# Recognition of a bacterial DUF1905 protein by a minibinder

The target was a bacterial protein containing a DUF1905 domain, and the sequence used may represent only one domain. Its binding site combined aromatic and aliphatic side chains on β-strands with surrounding loops and a small helical portion.

Target sequence: MKNEGMKFEFSAKPYHYSATEGMVGWVFVSLPKEISIDIRNIFKCLEEGWGRLKVTAIIGNTQWQTAIWFDTKQDTYLLPLKAAVRKKECIELNKPLQVIVCV

Starting binder, 93 residues: GREEILRIAERLMELLREVIRRNGDDHNAPFMAIVAIEDYLEQRGFVVEEASARYVRARHKRSGYIIEGYLSYRRGRISASLALDGREVFRAN

In silico complex, binder last:
Amino acid sequence: MKNEGMKFEFSAKPYHYSATEGMVGWVFVSLPKEISIDIRNIFKCLEEGWGRLKVTAIIGNTQWQTAIWFDTKQDTYLLPLKAAVRKKECIELNKPLQVIVCV
Amino acid sequence: GREEILRIAERLMELLREVIRRNGDDHNAPFMAIVAIEDYLEQRGFVVEEASARYVRARHKRSGYIIEGYLSYRRGRISASLALDGREVFRAN
């Protein structure tokens, strides 16, 4: 617990992000802009290429290692919601979801 | 066996070619390629053991075969390669 880094808690609505109609879709949440700015100001030196930052994510009873990615169009980090997590937590598009990201 | 895993890698490469083609001008394309590799393989019985901005290594739980994905980015273009147990089997530009 103490070695998990800083925790950022927020509510977000999952959405489908696809550049390609008909492909397997990817589901994401966007971190709020204020939180995204704070994370980037504190942790930019840890970013890998393309704005990738390793995090631990927590939704409901599921905790998993993943990454967030900085979207320069929106100036927000994006968190992918893997298929296994969406199934386990019954995540639905466009419904508010409580998320914790530990950096 | 290995033949099944090779088919999975081949299908993954087809997916990656489409991701690269449709997202070539999208600044999120490298991110989308990594997400595609991880999610595709996990849905097919793999566990992702390592992932970074340009690399994924995943092991098939039942067989132990390893697929590795490599991404490179030059002049706004993404290329990808997939290896099976350390040997490259597919490549796309």
């Amino acid at each position: 617990m103490k070695n998990e880094g800083m925790k950022f808690e927020f509510s977000a609505k999952p959405y489908h992000y696809s550049a390609t109609e008909g492909m397997v879709g990817w589901v994401f949440v966007s971190l709020p802009k204020e939180i995204s700015i704070d994370i980037r100001n504190i942790f930019k030196c840890l970013e890998e290429g393309w704005g990738r930052l390793k995090v631990t994510a927590i939704i409901g009873n599921t905790q998993w290692q993943t990454a967030i990615w900085f979207d320069t169009k929106q100036d927000t980090y994006l968190l992918p919601l893997k298929a296994a997590v969406r199934k386990k937590e019954c995540i639905e598009l466009n419904k508010p979801l409580q998320v914790i990201v530990c950096v | 066996g290995r033949e099944e895993i090779l088919r999975i890698a081949e299908r993954l490469m087809e997916l990656l070619r489409e991701v690269i083609r449709r997202n070539g001008d999208d600044h999120n394309a490298p991110f989308m390629a990594i997400v595609a590799i991880e999610d595709y393989l996990e849905q097919r019985g793999f566990v992702v053991e390592e992932a970074s901005a340009r690399y994924v290594r995943a092991r098939h739980k039942r067989s132990g075969y390893i697929i590795e994905g490599y991404l490179s980015y030059r002049r706004g273009r993404i290329s990808a390669s997939l290896a099976l147990d350390g040997r490259e089997v597919f490549r796309a530009n």

The binder's second helix lay across target Trp26, Phe28, Trp69, Leu78 and Pro80. Its first helix met the target loop carrying Thr20 and Met23, while its strands and a connecting loop faced target Trp50 and Arg52.

All structures were computer models, and the effects on binding were predicted from them rather than measured. Each trial changed the template, meaning the highest-ranked binder at that point, and was compared with it.

## The central helix and its flanks

Trial 1 changed binder valine 19 to tyrosine and alanine 53 to serine. Val19 had touched target Trp26, while Ala53 had met target Gly49, Trp50 and Arg52 and made a backbone hydrogen bond to Glu48. Predicted binding was essentially unchanged, and neither change was kept. Tyr19 also reached target Met23, and binder Asn23 gained a hydrogen bond to target Thr20, but Ser53 lost target Arg52. Gains and losses may have balanced.

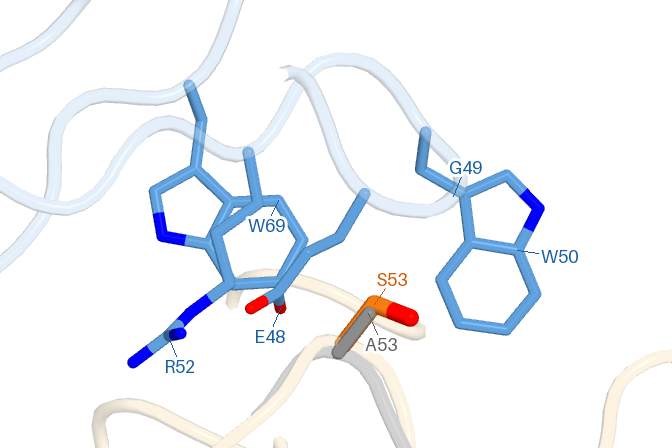
Alanine 53 to serine, with the old side chain gray, the new one orange, and target residues including Glu48, Trp50 and Arg52 blue. Only one of the repeated predictions is pictured each time, with dashes for its possible hydrogen bonds; the text follows the consensus of the predictions, so the two can differ.

Trial 2 changed phenylalanine 31 to methionine in the binder's second helix, where the ring had rested against target Phe28, Trp69 and Leu78. The variant was predicted to bind much more tightly and became the template. Met31 touched the same residues, so the contacts alone did not explain the gain. A flexible, unbranched chain may have fitted this hydrophobic surface more comfortably than a rigid ring.

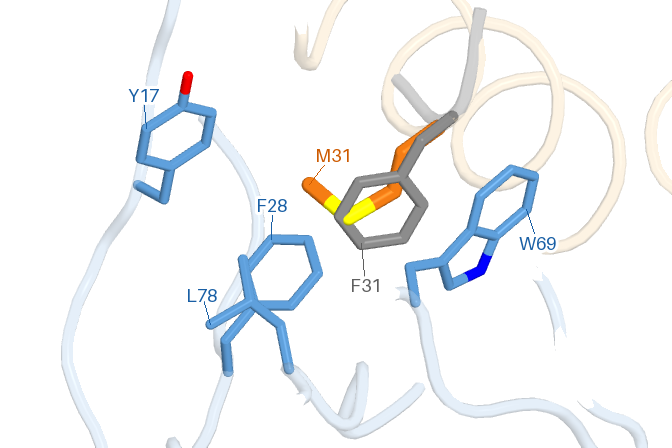
Phenylalanine 31 to methionine among target Phe28, Trp69 and Leu78.

In trial 3, the change was arginine 22 to methionine, at a position on the binder's first helix that had only grazed target Ala19 and Thr20. The predicted effect was neutral, and the template stood. Met22 settled against both residues and target Met23, suggesting that extra contact with this loop was not enough in itself.

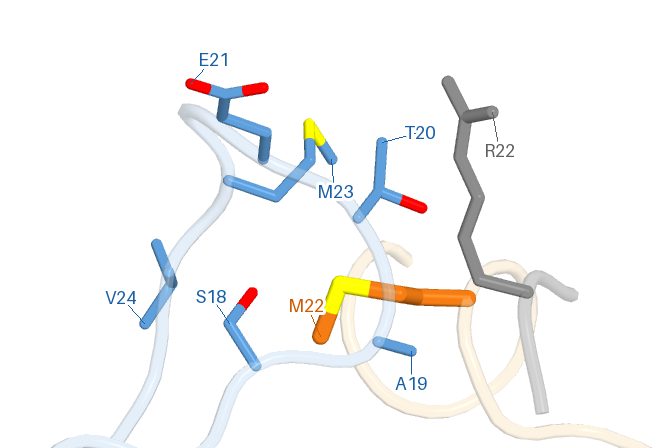
Arginine 22 to methionine beside target Ala19, Thr20 and Met23.

Trial 4 changed histidine 27 to tyrosine in a binder loop, where histidine had touched target Lys73. Predicted binding stayed about the same, so His27 remained. The tyrosine met target Trp50 and Thr72 instead, apparently an even exchange.

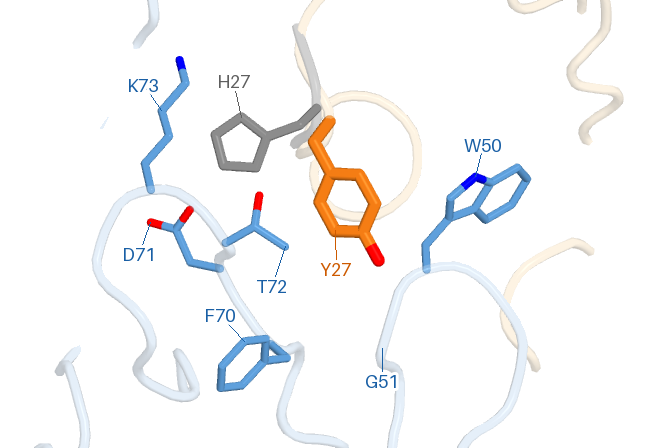
Histidine 27 to tyrosine near target Trp50, Thr72 and Lys73.

Trial 5 combined methionine 31 to arginine with glutamate 42 to arginine, both on the binder's second helix. Met31 had contacted target Phe28, Trp69 and Leu78, and Glu42 had formed a salt bridge with target Lys82. The predicted effect was strongly negative, and both changes were dropped. The binder could not be placed reliably, leaving its new contacts unknown. Burying a charge and turning an ion pair into a repulsion were both plausible costs.

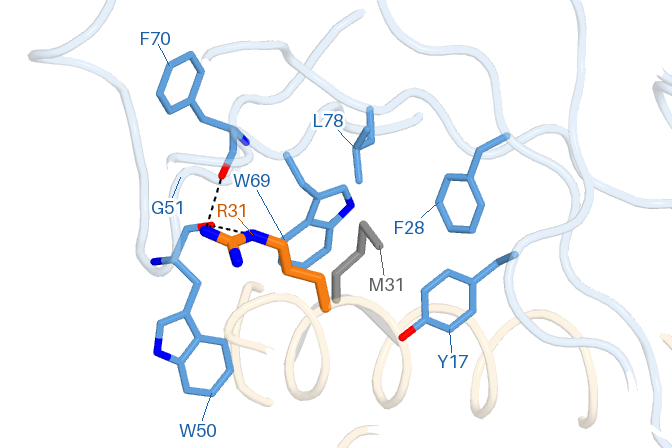
Methionine 31 to arginine with target Phe28, Trp69 and Leu78.

## The hydrophobic surface and the strand contacts

Trial 6 changed valine 35 to arginine on the binder's second helix and tyrosine 73 to aspartate on its third strand. Val35 had lain against target Trp26 and Pro80, and Tyr73 against target Trp50. The pair was predicted to destabilize the complex greatly and was discarded. Arg35 retained only Pro80, and Asp73 scarcely reached Trp50. Binder Ile78 gained contact with that tryptophan, but other interactions disappeared, including the hydrogen bond from binder Asn28 to target Tyr17. Either new charge may have been a poor substitute for nonpolar packing.

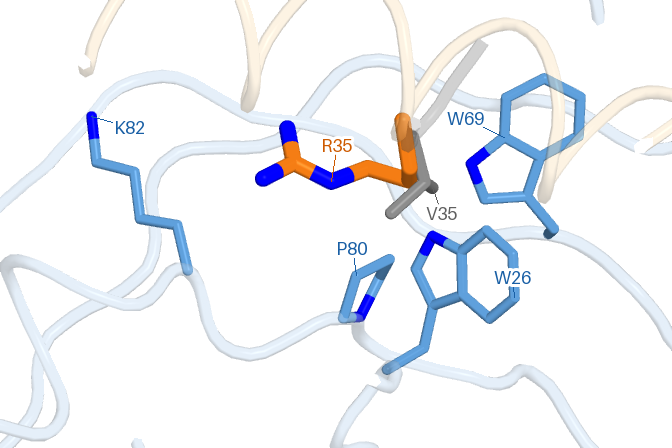
Valine 35 to arginine beside target Trp26 and Pro80.

Trial 7 changed alanine 51 to lysine on the binder's first strand, where the backbone had hydrogen-bonded to target Arg52. Predicted binding was reduced, and alanine stayed. Lys51 bonded instead to the backbone of target Gln65 and brought its positive charge close to Arg52. Repulsion and loss of the original bond probably outweighed the new interaction.

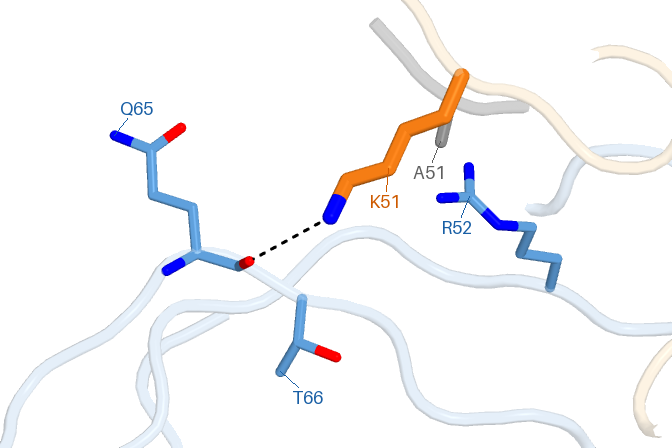
Alanine 51 to lysine near target Arg52 and Gln65.

Trial 8 paired binder arginine 22 to histidine with valine 35 to methionine. Arg22 had brushed target Ala19 and Thr20, while Val35 had contacted target Trp26 and Pro80. This variant was predicted to bind far more weakly and was set aside. His22 met target Thr20 and Met23, and Met35 added target Phe28. However, binder Leu15, Asn28 and Met32 lost interactions with target Trp26, Tyr17 and Phe28, respectively. The same losses had occurred in trial 6, suggesting that a long side chain at binder position 35 disturbed the fit, although neither trial isolated it.

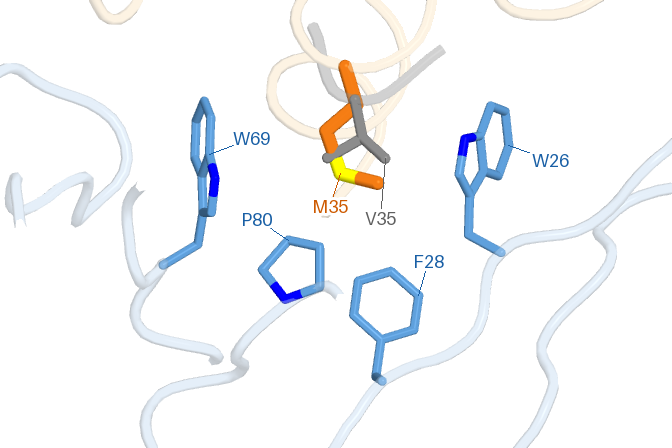
Valine 35 to methionine among target Trp26, Phe28 and Pro80.

Trial 9 changed binder methionine 32 to leucine and tyrosine 73 to lysine. From the second helix, Met32 had touched target Tyr17, Trp26 and Phe28, while Tyr73 had touched target Trp50. Together the changes were predicted to strengthen binding, and both entered the template. Leu32 kept Tyr17 and Phe28 but not Trp26, and Lys73 kept Trp50. Leucine may have fitted with less loss of flexibility, and lysine can offer an aromatic ring both a hydrocarbon chain and a cation. Their contributions could not be separated.

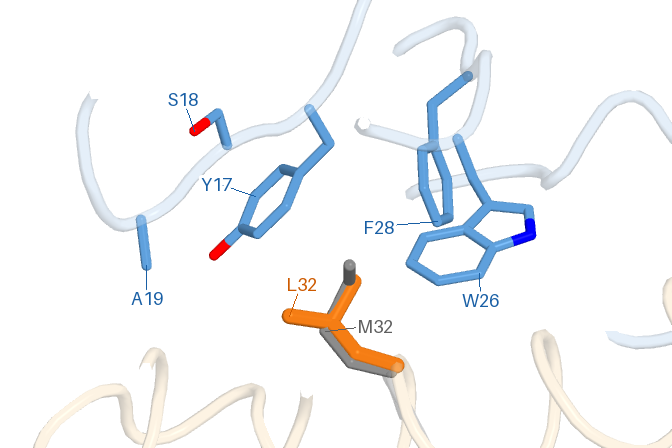
Methionine 32 to leucine with target Tyr17, Trp26 and Phe28.

Trial 10 changed arginine 54 to lysine at a binder loop position that had leaned on target Trp50. Predicted binding was effectively unchanged, and Arg54 was retained. Lys54 made no consistent target contact, which suggested that the arginine's contact contributed little.

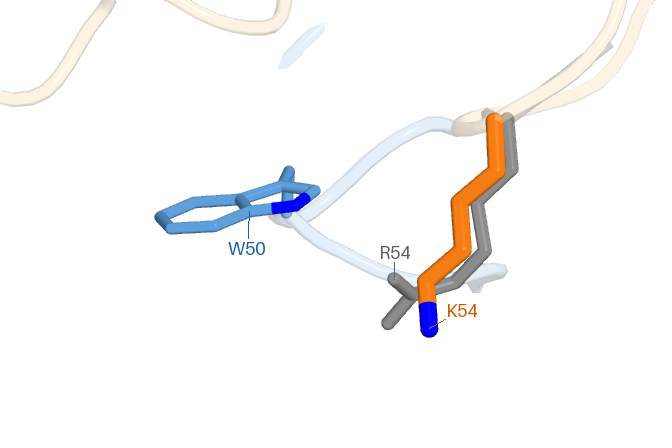
Arginine 54 to lysine near target Trp50.

## The patch around target Trp69

Trial 11 changed binder methionine 31 to glutamate, replacing the side chain that had spanned target Phe28, Trp69 and Leu78. Predicted binding was sharply reduced, and the change was rejected. Glu31 touched only Trp69, and binder Ala53 lost its backbone hydrogen bond to target Glu48. This nonpolar patch probably could not compensate a carboxylate for shedding water.

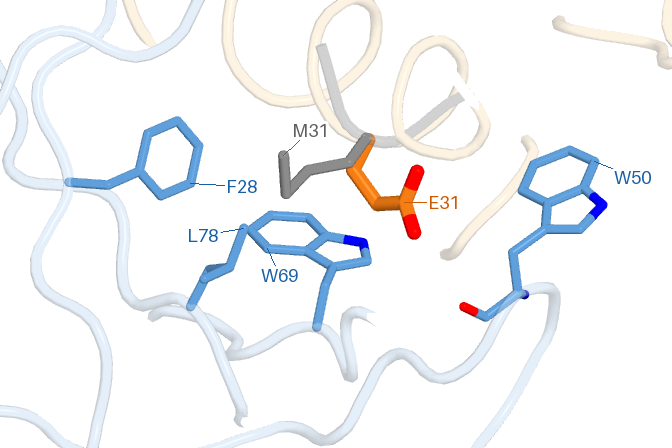
Methionine 31 to glutamate among target Phe28, Trp69 and Leu78.

Trial 12 changed binder methionine 31 to isoleucine, starting from the same contacts. This was predicted to weaken binding, though less severely, and Met31 stayed. Ile31 also touched only target Trp69. Hydrophobicity alone seemed insufficient, as the shorter, β-branched chain lacked methionine's reach.

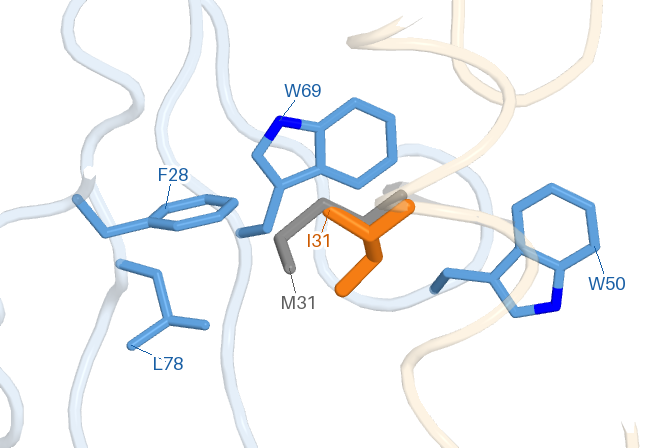
Methionine 31 to isoleucine beside target Phe28, Trp69 and Leu78.

Trial 13 combined binder methionine 31 to glutamate with serine 52 to threonine. Met31 had occupied the same patch, and Ser52, on the first strand, had lightly contacted target Glu48 and Arg52. The predicted effect was strongly negative, leaving the template as it was. Thr52 remained peripheral, while Glu31 kept only target Trp69. Binder Ala53 lost its bond to target Glu48 and its contact with Gly49, and binder Leu71 parted from target Trp50. Given trial 11, glutamate was the likely cause.

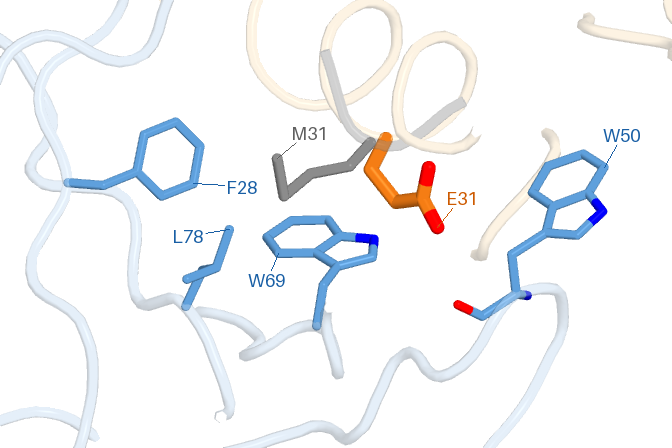
Methionine 31 to glutamate with target Phe28, Trp50, Trp69 and Leu78.

## The first helix and the facing loop

Trial 14 changed asparagine 23 to tyrosine on the binder's first helix and leucine 71 to valine on its third strand. Asn23 had touched target Ala19, and Leu71 target Trp50. The pair was predicted to stabilize the complex and was carried forward. Tyr23 lay against target Ser18 and Trp26 and hydrogen-bonded to the serine, while Val71 only skimmed Trp50. Binder Leu32 also gained a backbone hydrogen bond to target Trp26. Tyrosine's ring and hydroxyl plausibly suited this partly polar surface, but neither change was tested alone.

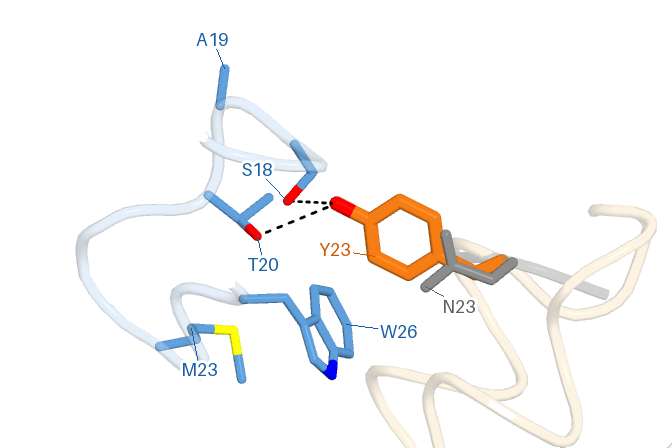
Asparagine 23 to tyrosine near target Ser18, Ala19 and Trp26.

Trial 15 changed leucine 15 to phenylalanine on the same binder helix, where leucine had contacted target Val24. The predicted effect was about neutral, and Leu15 remained. Phe15 met target Met23 and Trp26, and binder Arg22 also reached Met23, but binder Tyr23 lost its hydrogen bond to target Ser18. The added packing may merely have offset that loss.

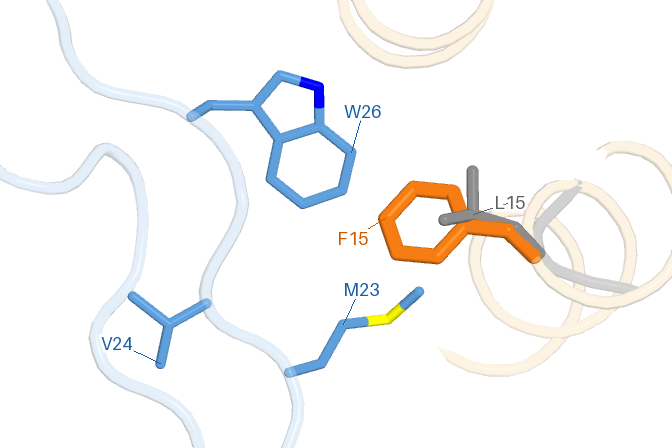
Leucine 15 to phenylalanine beside target Met23, Val24 and Trp26.

Trial 16 changed binder glutamate 18 to leucine and methionine 31 to phenylalanine. Glu18, on the first helix, had touched target Met23, and Met31 had touched target Phe28, Trp69 and Leu78. The variant was predicted to bind much more weakly and was not kept. Both new residues preserved those contacts, and Phe31 added target Pro80, but binder Leu32 lost target Trp26 and binder Leu15 lost target Val24. Trial 2 pointed to the rigid ring as the likelier cause, though a contribution from Leu18 remained possible.

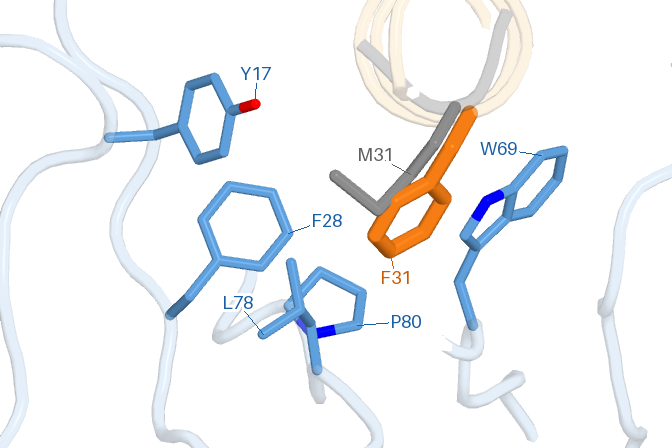
Methionine 31 to phenylalanine among target Phe28, Trp69, Leu78 and Pro80.

## The interface as a whole

The template from trial 14 ranked highest overall. Its interface was modelled with confidence, and it was predicted to bind far more tightly than the starting binder, from which it differed by Tyr23, Met31, Leu32, Val71 and Lys73.

Final binder: GREEILRIAERLMELLREVIRRYGDDHNAPMLAIVAIEDYLEQRGFVVEEASARYVRARHKRSGYIIEGYVSKRRGRISASLALDGREVFRAN

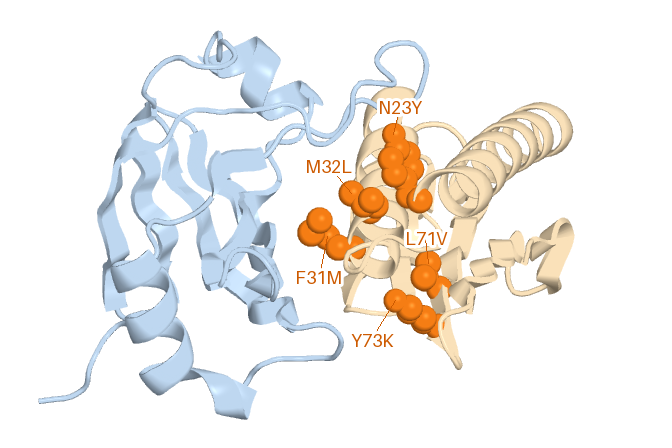
The final complex, with the target pale blue, the binder pale orange, and side chains that differ from the start as orange spheres.

The predictions favored a closely fitted hydrophobic face on the binder's second helix. The clearest preference was for flexible, unbranched methionine at position 31, against target Phe28, Trp69 and Leu78. Paired changes gave less direct support to leucine at binder position 32, compact valine at 35, hydrogen-bonding tyrosine at 23, and a side chain at 73 long enough to cover target Trp50. The favored design also retained backbone hydrogen bonds from binder Ala51 and Ala53 and the salt bridge from binder Glu42 to target Lys82.

The predictions disfavored charge, β-branching or a phenyl ring at binder position 31, lysine at 51 beside target Arg52, and probably long side chains at 35. Substitutions tried at binder positions 15, 27 and 54 made little difference. Overall, they favored matching shape and polarity at the hydrophobic center over simply adding contacts around its rim.